User: What surface does this nanobody cover on its target, an archaeal ArnR1-like winged helix-turn-helix domain-containing protein?

Target: MSEPSFSVDASVLIGEGGVKLLIALRMGATTIEEVARLSGLNERVARAKFNTLQELGLVKEKEGRITLSSKGKTILEEVILECLRT

Starting nanobody: QVQLVESGGGLVQTGGSLRLSCAASGRGFSVYDMGWFRQAPGKEREFVSSINDDGGRTFYANSVKGRFTISRDNAKNTVYLQMNSLKAEDTAVYYCAAHLFDNVDPRDLSIYQYWGQGTQVTVSS

This is the structural model for those sequences.
Amino acid sequence: MSEPSFSVDASVLIGEGGVKLLIALRMGATTIEEVARLSGLNERVARAKFNTLQELGLVKEKEGRITLSSKGKTILEEVILECLRT
Amino acid sequence: QVQLVESGGGLVQTGGSLRLSCAASGRGFSVYDMGWFRQAPGKEREFVSSINDDGGRTFYANSVKGRFTISRDNAKNTVYLQMNSLKAEDTAVYYCAAHLFDNVDPRDLSIYQYWGQGTQVTVSS
Repeated sequence: MSEPSFSVDASVLIGEGGVKLLIALRMGATTIEEVARLSGLNERVARAKFNTLQELGLVKEKEGRITLSSKGKTILEEVILECLRT
Repeated sequence: QVQLVESGGGLVQTGGSLRLSCAASGRGFSVYDMGWFRQAPGKEREFVSSINDDGGRTFYANSVKGRFTISRDNAKNTVYLQMNSLKAEDTAVYYCAAHLFDNVDPRDLSIYQYWGQGTQVTVSS
């Protein structure tokens, strides 16, 4: 019997605040102000978390708008699935 | 979730060749960067090679440069490690791993989100 594959929990790698930010973008936020409001973060914290996620390739900013990248959408799906398992 | 299954390991003499395969199941294989790691008995798991999502960037540990070649076929959801000129010190369990982060060191085990179960490679002198 083969052992199941192991995976690192993506929510641990990006943090709770990062997950809240990704969810806010999925809900339709396009600015740091909207992300902060939806996620319960102040704007300075939201910008700092956005910058970290941007370095990881999960979010992007174009023409003054912030959005999920394709990788960000993928990670969010895996995080959501992990939450549903609990 | 992505599941990874390695194959192609075995027993081979020094100087020989083997080709390892890592088959992925699940969605989104083409967005993942892939790596090969190995672990010899009594030693820590070490980086062997990595390839980014479209195959345009590859990295190799110094100990395998010129002997090993990583490649991928996104249509078949498979990554390969061609191992030539094998040496006794290449004996190890070889693991396939996947991550999707940008701007990370591919040699760092902690960035990889998925790991296979491993395939044994034994090089006899």

Expert: It covers a hydrophobic patch edged with charged residues. All structures and binding outcomes here are computed, and none is measured. Numbering is sequential along each chain, not by an antibody scheme.

In the binder's CDR3 loop, F101 rests on target L13, L56 and L58, while L100 lies against target K71, T74 and I75. Binder D102 pairs backbones with target L56 and forms a salt bridge with K71. Binder N103, Y114 and Q1 hydrogen-bond to the target's E55 backbone, E78 and E82, respectively.

User: Is the nanobody a worse binder after F101L+V104E?

Expert: Yes, it is predicted to bind far worse. Leucine shrinks the side chain on the target's leucine patch, and glutamate puts a charge where valine grazes target L56. The variant has no reliable pose, so its new contacts are unknown.

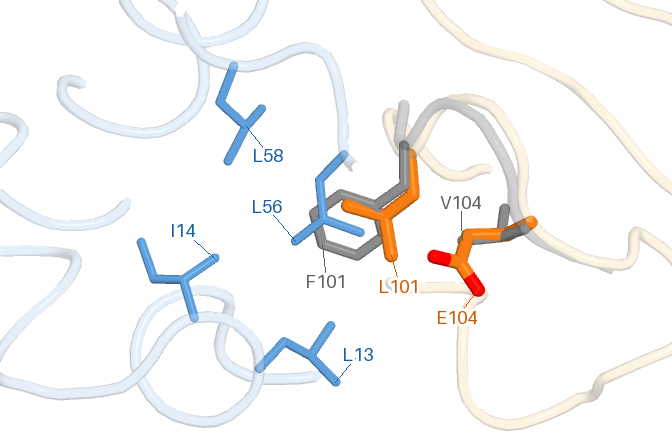
F101L+V104E laid onto the earlier pose, with old side chains gray, new ones orange, and target L13, I14, L56 and L58 blue. Only one of the repeated predictions is pictured each time, with dashes for its possible hydrogen bonds; the text goes by what most predictions agree on, which may be fewer bonds.

User: True or false: relative to the start, L100F+D102E+Y114I would favor binding.

Expert: False; it is expected to disfavor binding. Two side chains beside target K71 grow, and isoleucine cannot reproduce tyrosine's hydrogen bond to target E78. Either effect could matter, but the pose is uncertain.

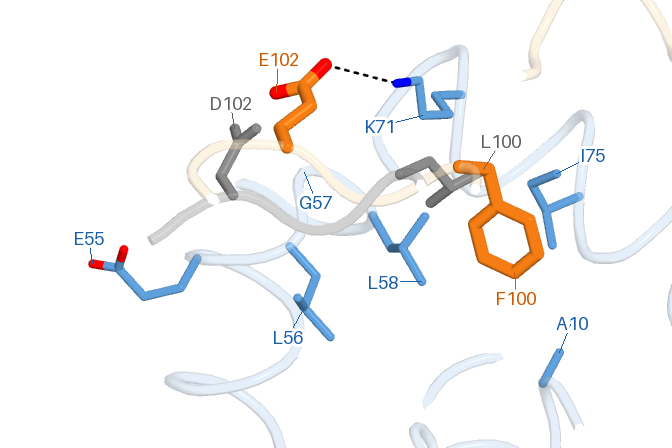
L100F+D102E near target L56, K71 and I75.

User: In which direction does V31W+L100S+D102Q push binding?

Expert: Sharply downward, in the prediction. Serine offers little of leucine's packing surface, glutamine lacks the charge that pairs with target K71, and tryptophan adds bulk nearby. No dependable pose shows which matters.

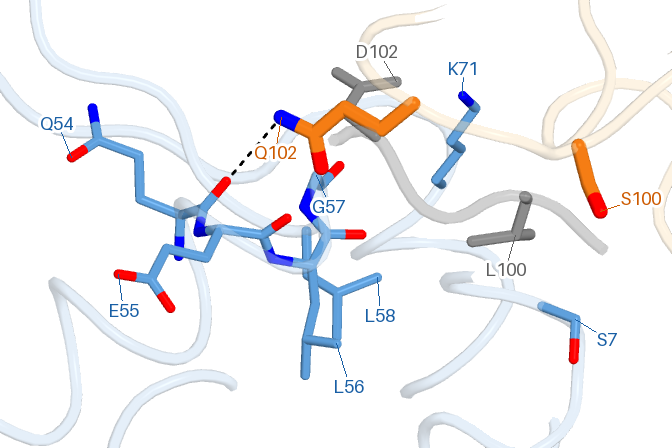
L100S+D102Q near target L56, L58 and K71.

User: Does F101I+D102N+Y112P make a worse binder than the start?

Expert: Yes, computed binding is far worse, with no clear placement. The ring on the target's leucines and the charge facing target K71 both go, while proline constrains the backbone near target V8. Their effects cannot be separated.

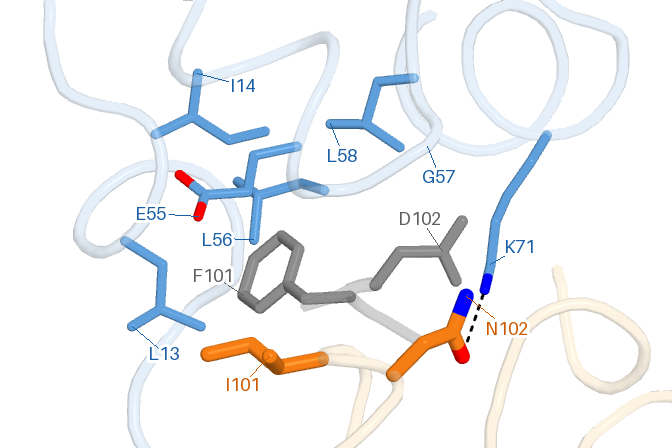
F101I+D102N beside target L13, L56, L58 and K71.

User: True or false: D102N+N103R would improve on the start.

Expert: False; it strongly disfavors predicted binding. It removes an acid beside target K71 and swaps the asparagine bonded to the target's E55 backbone for a long, positive side chain. That may disturb the loop's fit, though its new arrangement is unresolved.

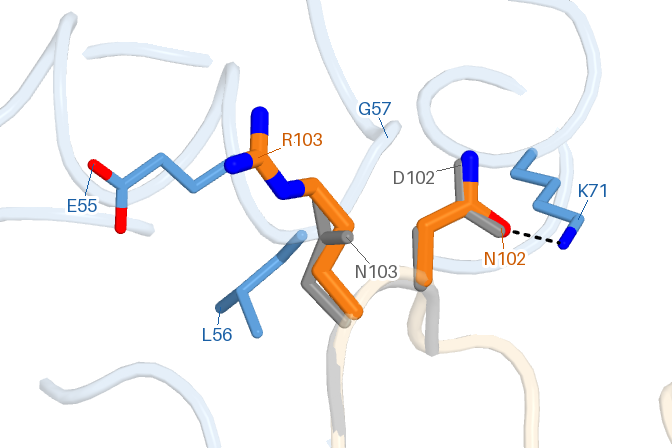
D102N+N103R beside target E55, L56, G57 and K71.

User: Which way does N103G+S110G move binding?

Expert: Far downward, as modelled, leaving no trustworthy pose. Binder S110 has no steady contact to lose, but N103 bonds to the target's E55 backbone. Losing that bond or loosening the loop could be responsible.

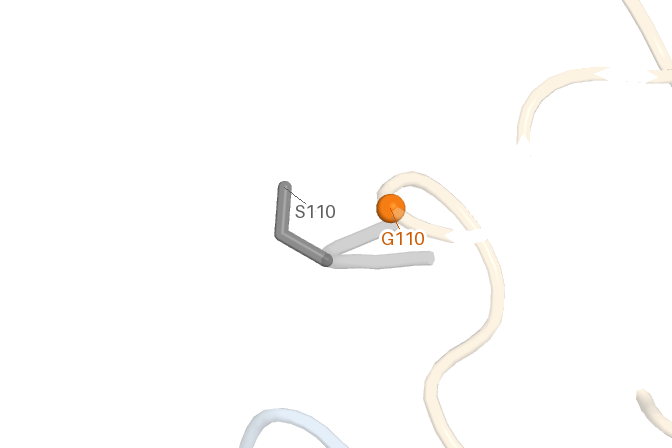
S110G, with no target residue close enough to draw.

User: Is binding worse after N52S+D102G?

Expert: Yes, it is predicted to be much worse. Binder N52 has no consistent target partner, whereas glycine at 102 removes the side chain that reaches target K71. That is the likelier cause, but it is not isolated and the pose is unclear.

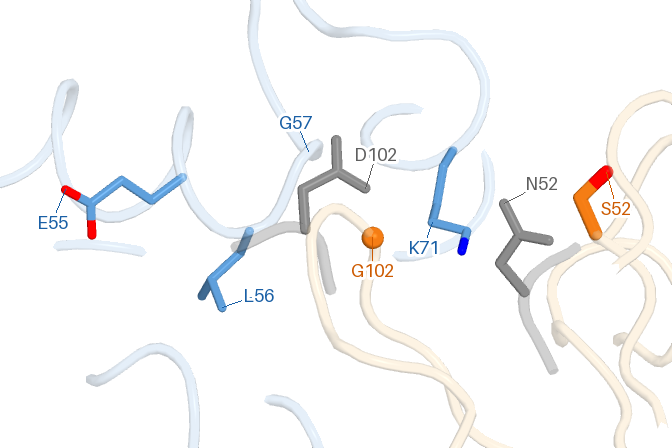
N52S+D102G with target E55, L56, G57 and K71.

User: True or false: V31T+D102S+N103G would favor binding over the start.

Expert: False; expected binding falls, and the start remains the best design so far. Binder V31 only brushes the target, while D102 and N103 hold it around E55, L56 and K71. Shortening both may weaken that hold, though the new contacts are uncertain.

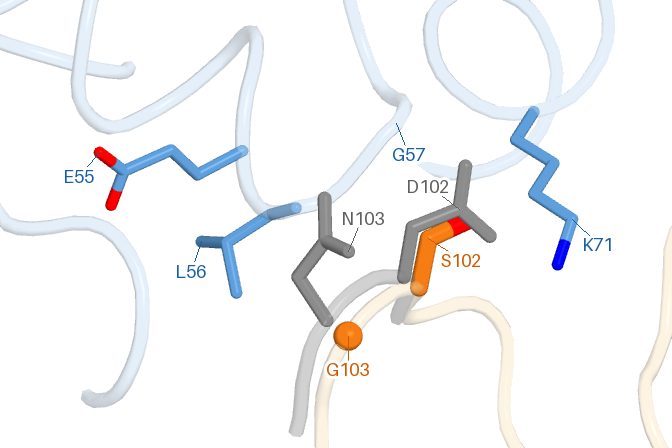
D102S+N103G beside target E55, L56 and K71.

User: Where does L100H+Q113N+Y114N push binding?

Expert: Steeply downward in the prediction, with no settled pose. Histidine brings polarity to the packing against target I75, and asparagine at 114 may fall short of target E78. Binder Q113 makes only glancing contacts beforehand, so its part is unclear.

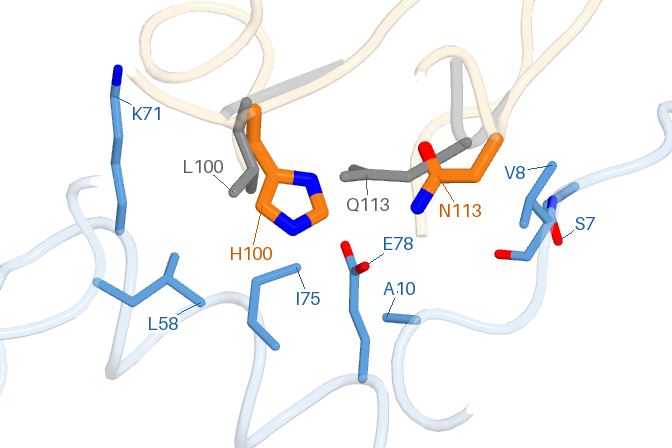
L100H+Q113N laid onto the earlier pose near target S7, K71, I75 and E78.

User: Is the nanobody a worse binder after F101L+S110G?

Expert: No, it is predicted to bind better, and this becomes the best design so far. Leucine keeps the packing on target L56 and L58 without phenylalanine's L13 contact, and glycine grazes target V8 and L13. Binder L100 loses its backbone bond to target K71. However, binder Y112 now pairs backbones with target V8, and binder R45 and Q113 meet target F6 and L13, respectively.

The loop may be settling closer to the target's N-terminal segment. Both replacements also appear in earlier losing variants, so their partners evidently matter.

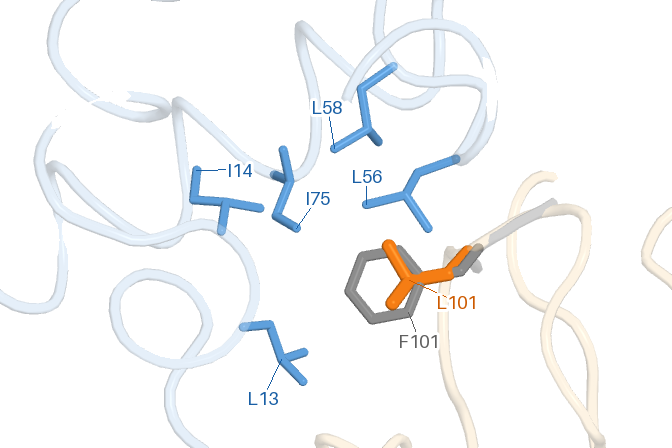
F101L among target L13, I14, L56, L58 and I75.

User: True or false: adding Y32Q+I111A to that design would favor binding.

Expert: False; computed binding drops greatly. Binder Y32 hydrogen-bonds to target E78, and binder I111 lightly touches target L13. Smaller side chains may not reach either, but there is no reliable pose to confirm it.

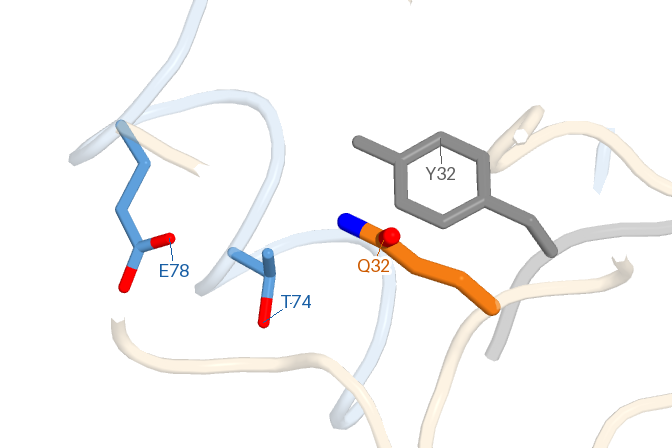
Y32Q beside target T74 and E78.

User: In which direction does Y32I+Y112L+Y114R take binding?

Expert: Far downward, as modelled, with the placement unresolved. Both tyrosines that bond to target E78 are replaced, as is the residue pairing backbones with target V8. Offering that glutamate an arginine does not rescue the combination.

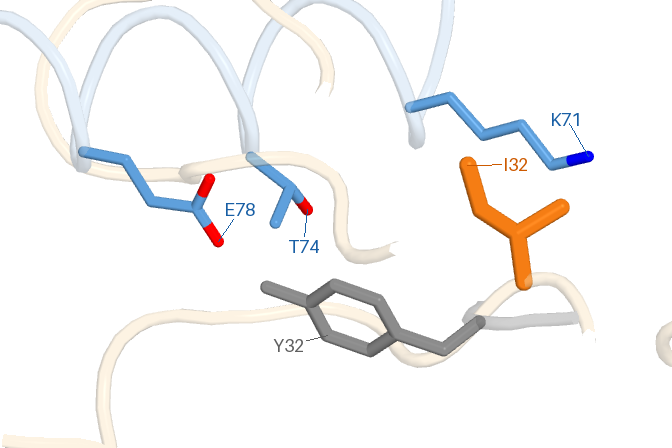
Y32I laid onto the earlier pose beside target K71, T74 and E78.

User: Does L100P+G110S+I111L bind worse than the best design so far?

Expert: Yes, far worse by prediction. Proline replaces the leucine lying against target T74 and I75, while the other replacements alter residues skimming target L13. Adding proline and removing glycine may restrict the loop, though no firm pose shows how.

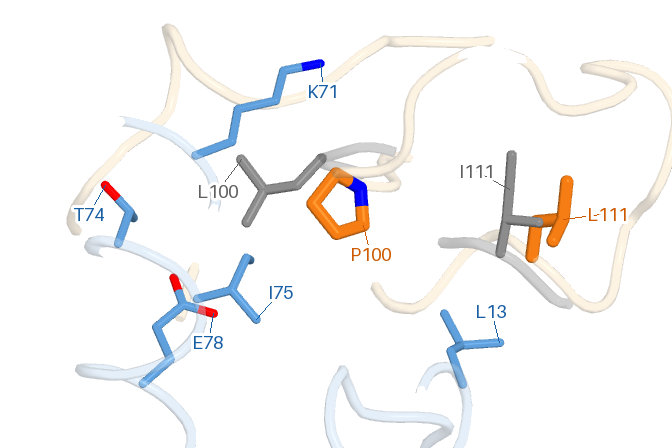
L100P+I111L near target L13, T74 and I75.

User: True or false: L101F+G110S+Q113L would favor binding.

Expert: False; predicted binding is about the same, so F101L+S110G stays. Phenylalanine covers more of the hydrophobic patch. Leucine at 113 keeps the backbone bond to target S7 and trades glutamine's bond to E78 for packing on A10. Binder Y32, Y112 and W115 lose hydrogen bonds, perhaps offsetting those gains. This variant amounts to the start plus Q113L, which suggests that leucine helps in that setting.

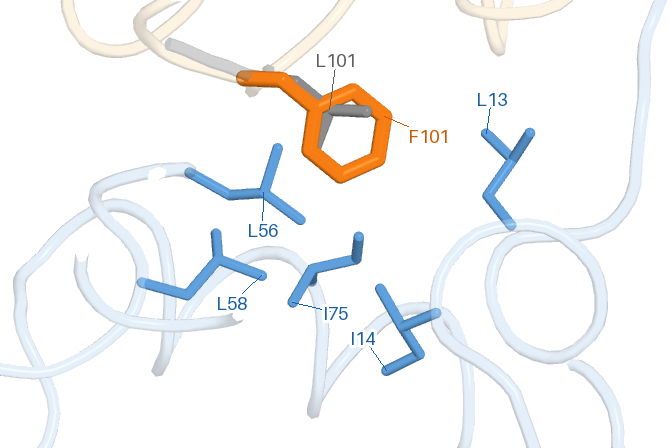
L101F among target L13, I14, L56, L58 and I75.

User: Which way does L101F+Q113E push binding?

Expert: Strongly downward in the prediction, without a dependable pose. Binder Q113 hydrogen-bonds to target E78, so glutamate would bring two acids together. Repulsion is plausible, since phenylalanine at 101 is tolerated in other variants, but this pair does not prove it.

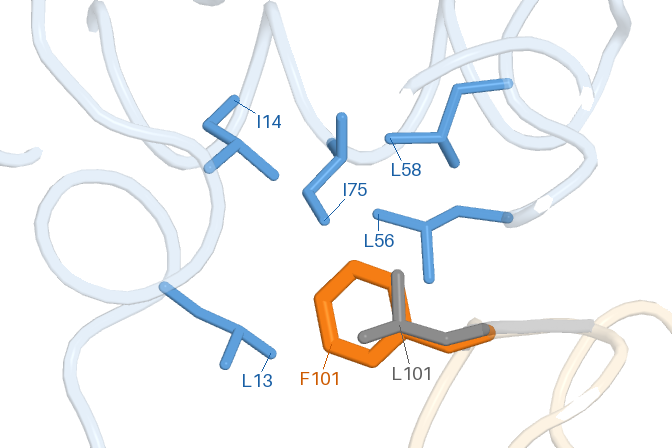
L101F with target L13, L56 and L58.

User: Is binding worse after G28H+V31D+D102N?

Expert: No, it is expected to be better, and all three carry forward. In CDR1, histidine lies against target T74 and bonds to E77, where glycine has no steady contact. Aspartate turns valine's light touch into hydrogen bonds with target S70 and T74. Asparagine keeps the backbone pairing with target L56 and exchanges the K71 salt bridge for a hydrogen bond. Binder L100 also regains its backbone bond to that lysine.

The CDR1 contacts may drive the gain, but no replacement is isolated. A charge at 102 is dispensable in this setting.

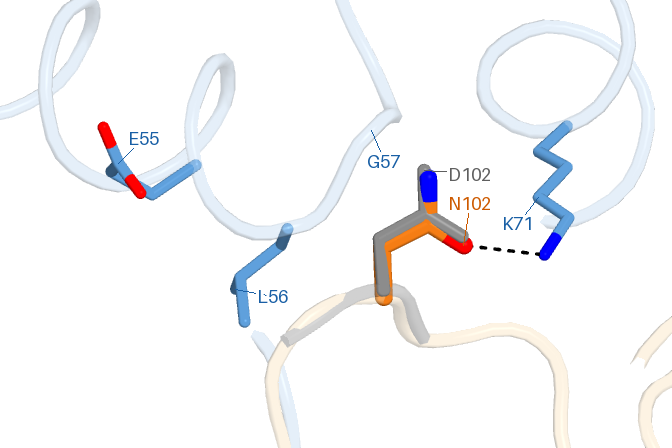
D102N beside target E55, L56, G57 and K71.

User: True or false: relative to that design, R57S+Q113T+Y114G would favor binding.

Expert: True; modelled binding improves, and these replacements are kept. Threonine preserves glutamine's bonds to target S7 and E78, with its packing shifting from L13 to A10. Glycine gives up tyrosine's contacts with target E78, and binder position 57 has no steady contact before or after. Binder D31 gains packing on target T74, while binder L100 loses its bond to target K71. These contacts do not readily explain the improvement.

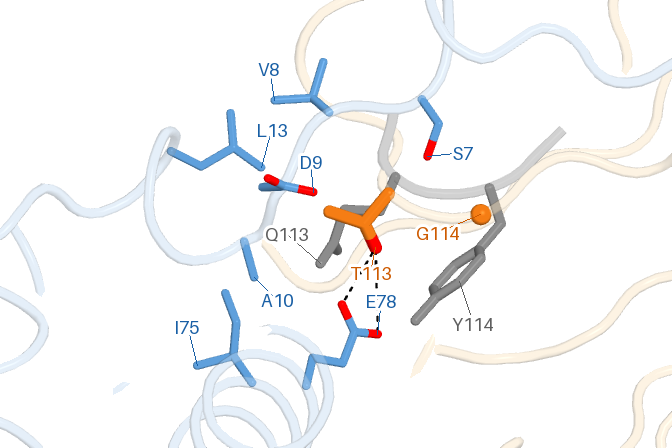
Q113T+Y114G near target S7, A10, L13 and E78.

User: Which design is best overall, and what does this target want?

Expert: The best carries G28H+V31D+R57S+F101L+D102N+S110G+Q113T+Y114G. It is predicted to bind far better than the start, with a confidently modelled interface.

Its sequence: QVQLVESGGGLVQTGGSLRLSCAASGRHFSDYDMGWFRQAPGKEREFVSSINDDGGSTFYANSVKGRFTISRDNAKNTVYLQMNSLKAEDTAVYYCAAHLLNNVDPRDLGIYTGWGQGTQVTVSS

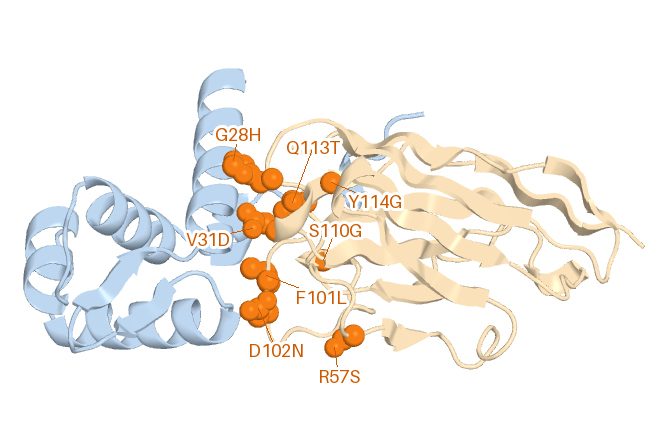
The whole final complex, with the target pale blue, the binder pale orange and side chains that differ from the start as orange spheres.

The predictions favor a hydrophobic center, with binder L100 on target T74 and I75, and leucine or, in some settings, phenylalanine at 101 on target L56 and L58. Beside it they favor short polar side chains: asparagine or aspartate at 102 for target K71, and asparagine at 103 for the target's E55 backbone. Binder D33 and D53 supply salt bridges to that lysine.

Along the target helix bearing S70, T74, E77 and E78, they favor hydrogen-bonding partners such as binder H28, D31 and Y32. The target's F6 to V8 stretch takes backbone bonds from binder positions 112, 113 and 115, with binder R45, L109 and W115 around its phenylalanine. Binder position 113 accepts threonine, glutamine or leucine, and 114 need not keep its tyrosine.

The predictions disfavor variants with glutamate at binder 104 or 113, proline at 100 or 112, very small residues at 102, or the loss of Y32, L100 or N103. Each caution rests on combined replacements, so none is established alone.